# A nanobody against the strand and helices of a RelE/ParE toxin

A site built from a strand and its neighbouring helices poses a mixed chemical problem. Backbone groups need hydrogen-bond partners, nonpolar side chains need cover, and charges need water or an opposite charge. The site in this case belonged to an archaeal RelE/ParE family toxin from a type II toxin-antitoxin system, and the binder was a 124-residue nanobody.

Target sequence: MRYKVFLDRKALKNLEDIESDISDSIMNRIIKLKDGFLPDLDIKKLKGYSNHYRLRIGKYRVLFQLQKDHVIIIYAILPRKKAYK

Starting nanobody: EVQLVESGGGLVQPGGSLTLSCAASGFTISDDSMAWYRQAPGKKRELVAGITYDGITKYMDSVKGRFTISRDNAKNSVYLQMNSLRAEDTAVYYCATLILLNGGGFRPRFAELWGQGTLVTVSS

Modelled complex:
Amino acid sequence: MRYKVFLDRKALKNLEDIESDISDSIMNRIIKLKDGFLPDLDIKKLKGYSNHYRLRIGKYRVLFQLQKDHVIIIYAILPRKKAYK
Amino acid sequence: EVQLVESGGGLVQPGGSLTLSCAASGFTISDDSMAWYRQAPGKKRELVAGITYDGITKYMDSVKGRFTISRDNAKNSVYLQMNSLRAEDTAVYYCATLILLNGGGFRPRFAELWGQGTLVTVSS
């Protein structure tokens, strides 16, 4: 069973602003979402929403909605804030 | 088993022409946007040409007017016609599918599936 994975405009802009080696690595993990919520993917459900999730990839988080008919919409790709100067 | 297989690379003289083919198997390309990329020795991989599922094309500036990307959904294939070849066109050429964008559009930077590549050498 496979999902269709789409990038929203903001998520695309987020990827364009990331260094190319890192963004390629993020894309390789995003493509695995097509095969579902596999155990090797660090996915957690976001509180306060029925269909929003976060995929952790190193220092980045991929935020996505799980919609009906096996559709995933990635709406943001954000780094974790670093508390160091 | 989902894959893309490029063919048609080879040695060609400057000013010559070459047609690259990309055959898809394990999925149907009719709903996908497709692209050709190339990577020359010591350089980063770069987009050459892209074609959306509904036939809109884009080209890098250095190949406009010389290269033509096309698709044949009945043959599950994408092609790159390369004319007026130059030494700087020497590279390994890769076919790729592009990730889908919500709301449509064309952003060829982010490929999903890659082929193995086919070498094009332009030399006198």
């Amino acid at each position: 069973m496979r999902y269709k994975v789409f990038l929203d405009r903001k998520a695309l802009k987020n990827l364009e602003d990331i260094e190319s080696d890192i963004s390629d690595s993020i894309m390789n993990r995003i493509i695995k979402l097509k095969d579902g919520f596999l155990p090797d993917l660090d996915i957690k459900k976001l509180k306060g929403y029925s269909n929003h999730y976060r995929l952790r990839i190193g220092k980045y988080r991929v935020l996505f909605q799980l919609q009906k008919d096996h559709v995933i919409i990635i709406y943001a790709i954000l780094p974790r804030k670093k508390a160091y100067k | 088993e989902v894959q893309l297989v490029e063919s048609g690379g080879g040695l060609v003289q400057p000013g010559g022409s070459l047609t690259l083919s990309c055959a898809a198997s394990g999925f149907t390309i009719s709903d996908d946007s497709m692209a050709w990329y190339r990577q020359a020795p010591g350089k980063k991989r770069e987009l050459v040409a892209g074609i959306t599922y509904d036939g809109i094309t884009k080209y890098m500036d250095s190949v406009k007017g010389r290269f033509t990307i096309s698709r044949d959904n009945a043959k599950n294939s994408v092609y790159l016609q390369m004319n007026s070849l130059r030494a700087e066109d020497t590279a390994v050429y890769y076919c790729a599918t592009l990730i889908l964008l919500n709301g449509g559009g064309f952003r060829p930077r982010f490929a999903e599936l890659w082929g193995q590549g086919t070498l094009v050498t332009v030399s006198s």

All structures and binding outcomes described here were computed rather than measured. Residues were numbered sequentially along each chain, without an antibody numbering scheme. Each variant was made from, and compared with, the best design up to that point, called the parent sequence.

In the starting model, the nanobody engaged the toxin through its third binding loop, CDR3. Binder Leu100 and Asn102 formed backbone hydrogen bonds with target strand residue Leu7. Binder Ile99, Leu101 and Phe110 covered a nonpolar surface that included target Leu7, Leu12, Leu15 and Met27, while binder Arg107 and Glu112 formed salt bridges with target Glu16 and Lys34, respectively.

## The rim and the strand

With I56S in CDR2, the nanobody was predicted to bind the target about as tightly as the parent sequence. Neither isoleucine nor the smaller, polar serine made a steady target contact, which probably explained the indifference. Ile56 was retained.

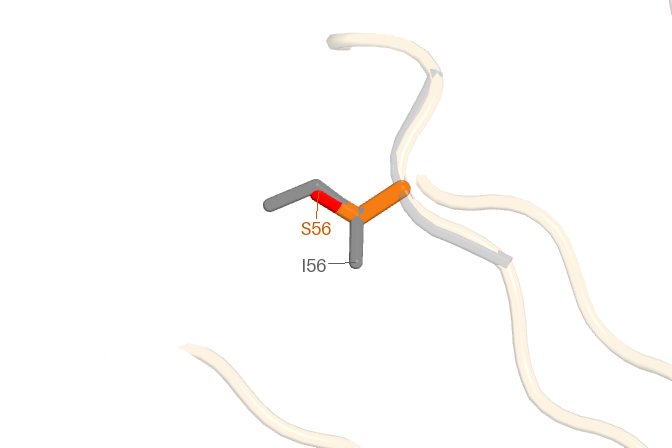
I56S, with the old binder laid onto the new pose, the old side chain gray and the new one orange; target residues, blue in other close-ups, were too distant to draw. These views use one predicted model apiece and draw its polar contacts as dashes; the text goes by what most predictions agree on, which may be fewer bonds.

Carrying R109K in CDR3, the binder was expected to attach with about equal firmness. Arginine had only grazed target Leu15, Glu16, Ile18, Ser20 and Ser23, and lysine grazed Glu16 alone. The replacement preserved the positive charge and apparently had little packing to disturb. It was not adopted.

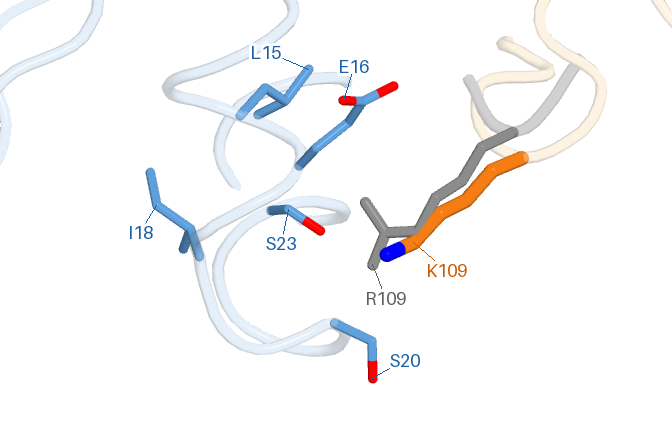
R109K beside target Leu15, Glu16, Ile18, Ser20 and Ser23.

As a result of L100V in CDR3, predicted affinity was lost. Leucine had rested against target Phe6 while its backbone bonded to Leu7, whereas the valine variant could not be placed with confidence. Valine is shorter and branches next to the backbone, so it may have fitted the strand less well. Leu100 stayed.

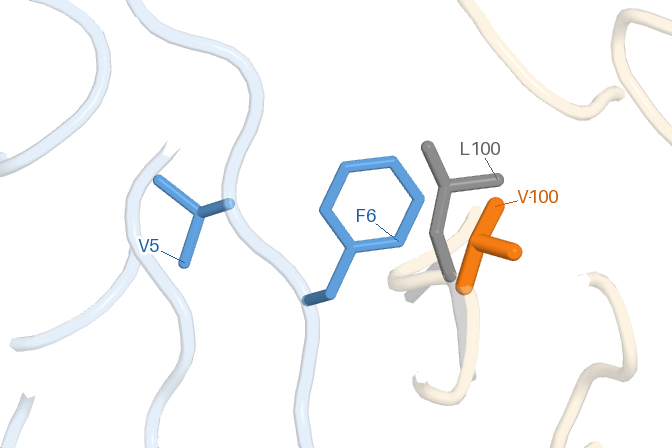
L100V with target Val5 and Phe6.

The D31T variant, altered in CDR1, was modelled as a better binder than the parent sequence. The replacement exchanged a negative charge for a small neutral side chain, but neither residue held a steady target contact in this comparison, so the contacts did not explain the gain. This variant became the parent sequence.

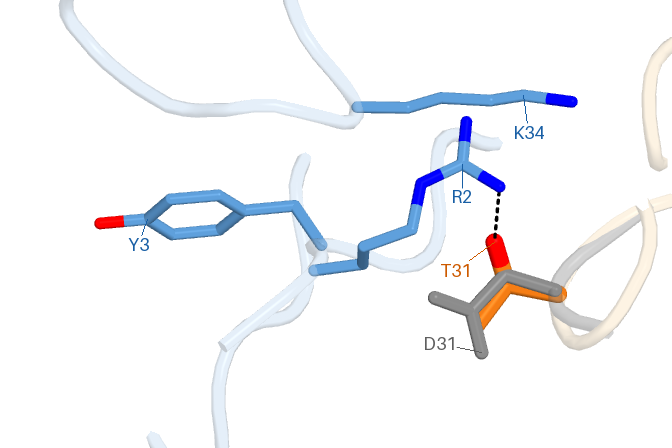
D31T near target Arg2, Tyr3 and Lys34, with the old binder laid onto the new pose.

The model suggested that L100F left affinity far lower than before. Leucine's packing against target Phe6 and backbone bond to Leu7 gave way to an uncertain binding arrangement. Two phenyl rings can pack well together, but a rigid ring may have been unable to occupy the space that suited leucine. The replacement was dropped.

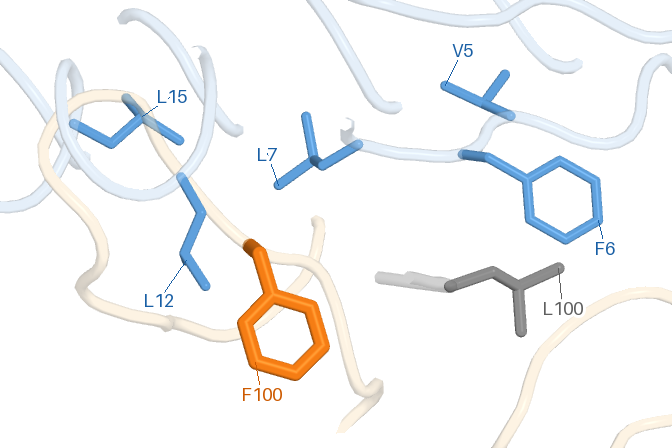
L100F laid onto the earlier design's pose, with target Val5, Phe6, Leu7, Leu12 and Leu15.

## The helical face and the supporting loops

Carrying E112Y in CDR3, the modelled complex appeared far more stable than that of the parent sequence. In that parent, glutamate lay against target Ile31 and no longer showed the starting salt bridge. Tyrosine covered both Met27 and Ile31, and its ring plausibly suited this nonpolar helical patch better than a carboxylate did.

Contacts also appeared elsewhere and may have contributed. Binder Thr31 gained a backbone hydrogen bond to target Lys34, and binder Arg109 gained a hydrogen bond to the backbone of target Ser20 and a salt bridge with Asp24. Tyr112 was carried forward with Thr31.

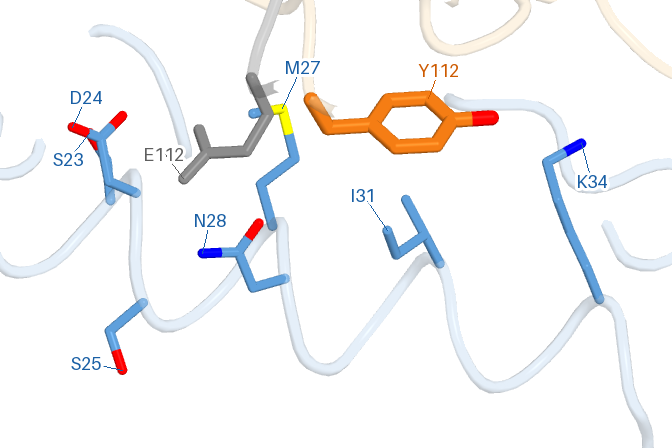
E112Y among target residues including Asp24, Met27, Asn28, Ile31 and Lys34.

With I29F in CDR1, the nanobody was predicted to bind far more loosely. Neither side chain touched the target steadily, leaving no direct explanation at the interface. The larger ring might have disturbed the packing of the loop within the nanobody. Ile29 was kept.

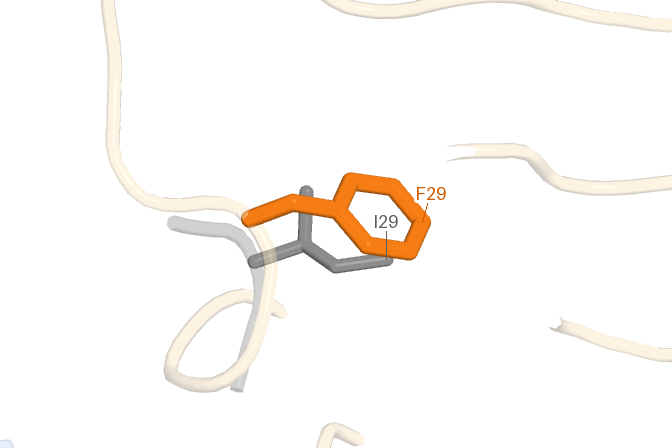
I29F, with no target residue close enough to be drawn.

Carrying R107L in CDR3, the binder was expected to attach far less firmly. Arginine had leaned on target Leu12 and paired with Glu16, whereas leucine held neither. Packing was also lost between binder Phe27, Leu100 and Asn102 and target Arg2, Lys4 and Asp8, respectively. A nonpolar side chain was thus no guarantee of contact with Leu12, and the disturbance seemed to spread across the interface. The variant was set aside.

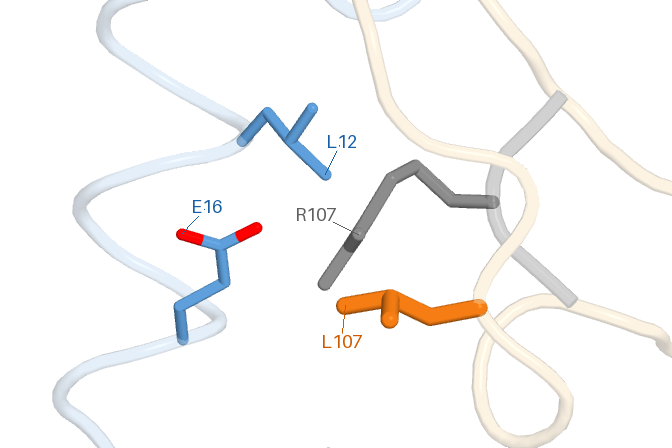
R107L with target Leu12 and Glu16.

## The nonpolar contacts of CDR3

As a result of L101M, much predicted affinity was lost. Leucine had spanned target Leu7 on the strand and Leu12 on the helix, while methionine reached only Leu12. Binder Thr31 gained a hydrogen bond to target Lys34, but binder Phe27, Arg107 and Arg109 lost their respective contacts with target Arg2, Leu12 and Ser20. Leucine's forked end probably filled this junction better than a flexible, unbranched chain, and it was retained.

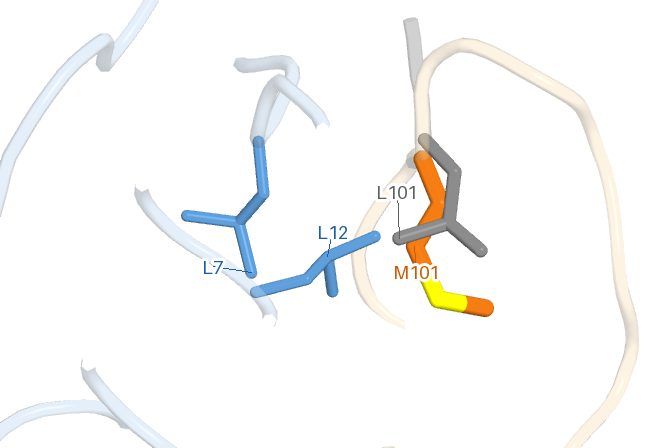
L101M with target Leu7 and Leu12.

The variant combining L100I and N102L was modelled as a far worse binder than the parent sequence. Binder Leu100 had covered target Lys4, Val5 and Phe6, but isoleucine covered only Phe6. At position 102, leucine extended asparagine's packing against target Asp8 to include Phe6, Leu7 and Ile73. Both backbone bonds to Leu7 survived.

Elsewhere, binder Ile99 gained contact with target Val5, while binder Phe27, Arg107 and Arg109 again lost their contacts with target Arg2, Leu12 and Ser20. The added nonpolar packing apparently failed to offset the losses. Neither replacement could be blamed separately, and neither was kept.

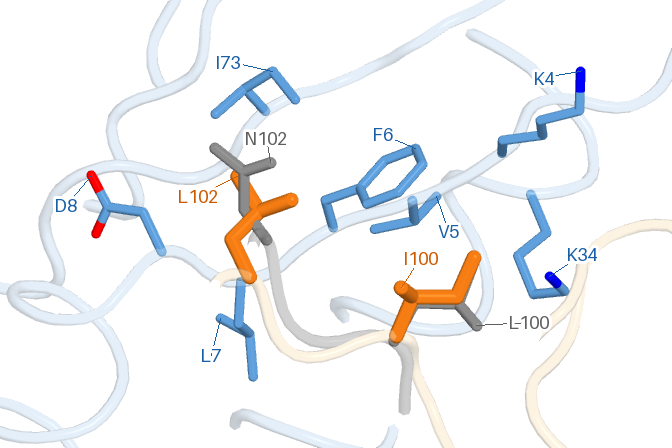
L100I and N102L with target residues including Lys4, Val5, Phe6, Leu7, Asp8 and Ile73.

The model suggested that F110I together with Y112F left affinity far lower than before. Binder Phe110 had lain against target Leu12, Leu15, Glu16 and Met27, and Tyr112 against Met27 and Ile31. No reliable arrangement emerged for the variant. Loss of the ring at 110, the hydroxyl at 112, or both could have been responsible, and both parent residues stayed.

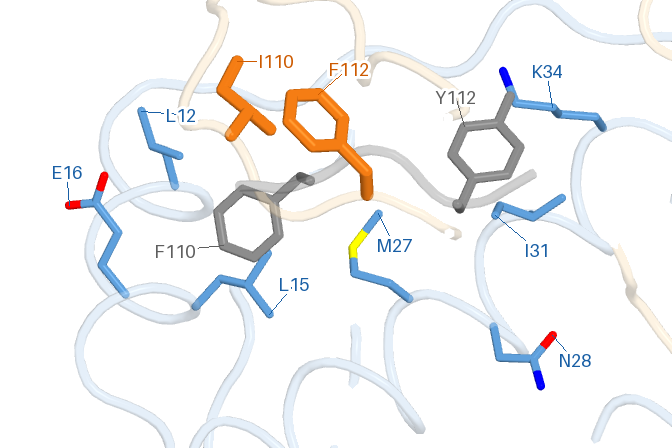
F110I and Y112F with target residues including Leu12, Leu15, Glu16, Met27 and Ile31.

Carrying L100W, the computed complex appeared far less stable. Despite its size, tryptophan kept only the packing against target Phe6 and the backbone bond to Leu7, giving up Lys4 and Val5. Binder Phe27, Thr31 and Arg107 also lost contacts with target Arg2, Lys34 and Leu12, respectively. The bulky indole may have displaced the surrounding loops, and it was not adopted.

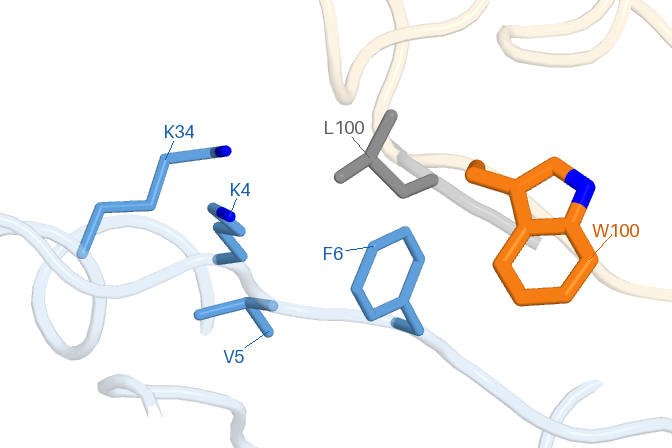
L100W with target Lys4, Val5, Phe6 and Lys34.

With F110E, the nanobody was predicted to bind far more loosely. Phenylalanine had joined target Leu12, Leu15 and Glu16 to Met27 in one patch of contact, whereas the glutamate variant had no dependable placement. A carboxylate is costly to withdraw from water, and here it would presumably have faced nonpolar side chains and the like charge of Glu16. Phe110 remained.

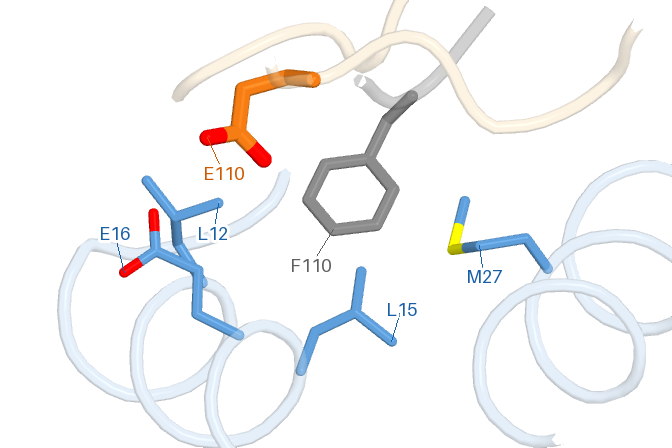
F110E with target Leu12, Leu15, Glu16 and Met27.

Carrying L100D, the binder was expected to attach far less firmly. Aspartate preserved the backbone bond to target Leu7 and contact with Phe6, but lost Lys4 and Val5 and formed no salt bridge in return. Binder Arg107 and Phe110 also lost packing against target Leu12 and Glu16, respectively. Leu100 was retained. Since smaller, larger and charged replacements had all fared worse, the position seemed to depend on leucine's particular shape as well as its nonpolar character.

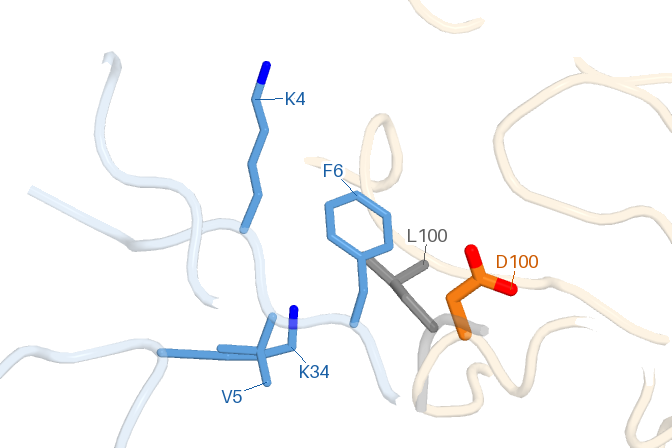
L100D with target Lys4, Val5, Phe6 and Lys34.

## Around target Leu7 and Leu12

As a result of I99P and R107A together in CDR3, predicted affinity was gained. Binder Ile99 had touched only target Leu7 in the parent sequence, whereas proline touched both Leu7 and Met27. Alanine kept arginine's contact with target Leu12 but gave up the salt bridge with Glu16, and binder Arg109 lost hydrogen bonds to target Ser20 and Ser23.

Proline may have restrained the loop in a useful shape, and a methyl group may have sufficed against Leu12, but their contributions could not be separated. The salt bridge was dispensable at least in this combination. Both replacements entered the parent sequence.

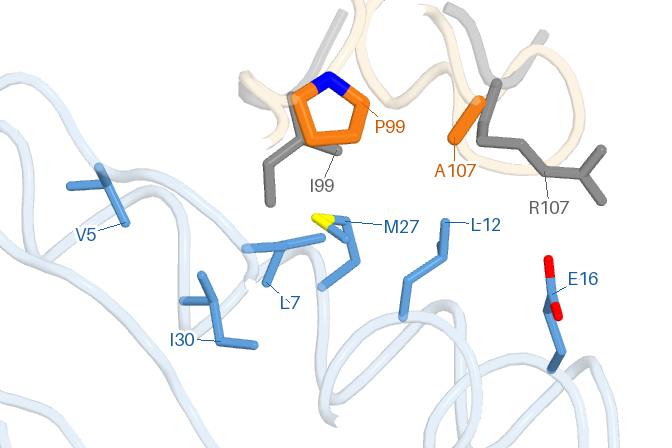
I99P and R107A with target Val5, Leu7, Leu12, Glu16, Met27 and Ile30.

The variant combining D32A in CDR1 with L101F in CDR3 was modelled as a far worse binder than this new parent. Binder Asp32 had formed salt bridges with target Arg2 and Lys34, and Leu101 had spanned target Leu7 and Leu12. The variant could not be positioned reliably. Removal of the charge pairs and crowding by the ring were both plausible causes, and neither replacement was kept.

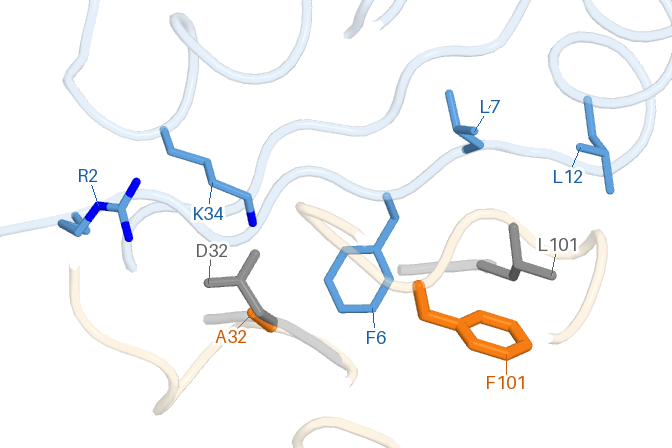
D32A and L101F laid onto the earlier design's pose, with target Arg2, Phe6, Leu7, Leu12 and Lys34.

The model suggested that A107G left affinity far lower than before. Without alanine's methyl group, the position lost target Leu12 and made no steady contact. Binder Leu100 exchanged its packing against target Val5 for a backbone hydrogen bond, and binder Tyr112 lost target Met27. Glycine may also have loosened the loop, but the feature it shared with the earlier leucine was failure to hold Leu12, which arginine and alanine both touched. Ala107 stayed.

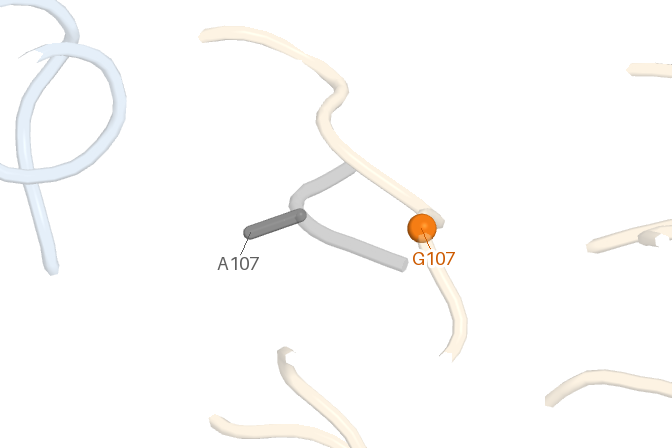
A107G, with the old binder laid onto the new pose and no target residue close enough to be drawn.

## The assembled interface

The best design carried D31T, I99P, R107A and E112Y. It was predicted to bind far better than the starting nanobody, and its interface was modelled with confidence.

Final nanobody: EVQLVESGGGLVQPGGSLTLSCAASGFTISTDSMAWYRQAPGKKRELVAGITYDGITKYMDSVKGRFTISRDNAKNSVYLQMNSLRAEDTAVYYCATLPLLNGGGFAPRFAYLWGQGTLVTVSS

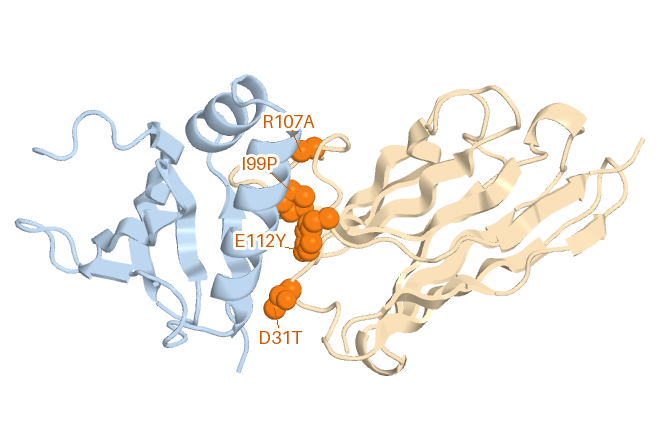
The whole final complex, with the target pale blue, the binder pale orange and the side chains of D31T, I99P, R107A and E112Y as orange spheres.

Along the target strand, the predictions favored backbone hydrogen bonds from binder positions 100 and 102 to Leu7, supported by closely fitted side chains. Leucine suited position 100, over target Lys4, Val5 and Phe6, and position 101, between target Leu7 and Leu12. Binder Asn102 added a hydrogen bond to target Asp8.

On the helices, they favored aromatic cover from binder Phe110 and Tyr112, which shared target Met27, together with the pairing of Pro99 and Ala107. At the rim, the preferred design placed neutral Thr31 and acidic Asp32 against target Arg2 and Lys34, with binder Thr28 also bonding to Arg2 and Tyr53 resting on target Lys4 and Phe6.

The predictions disfavored valine, aromatic rings or aspartate at binder position 100, methionine at 101, leucine or glycine at 107, glutamate at 110, and phenylalanine at 29. Overall, they favored side chains shaped to cover the strand and helices together over a simple increase in bulk or nonpolar surface.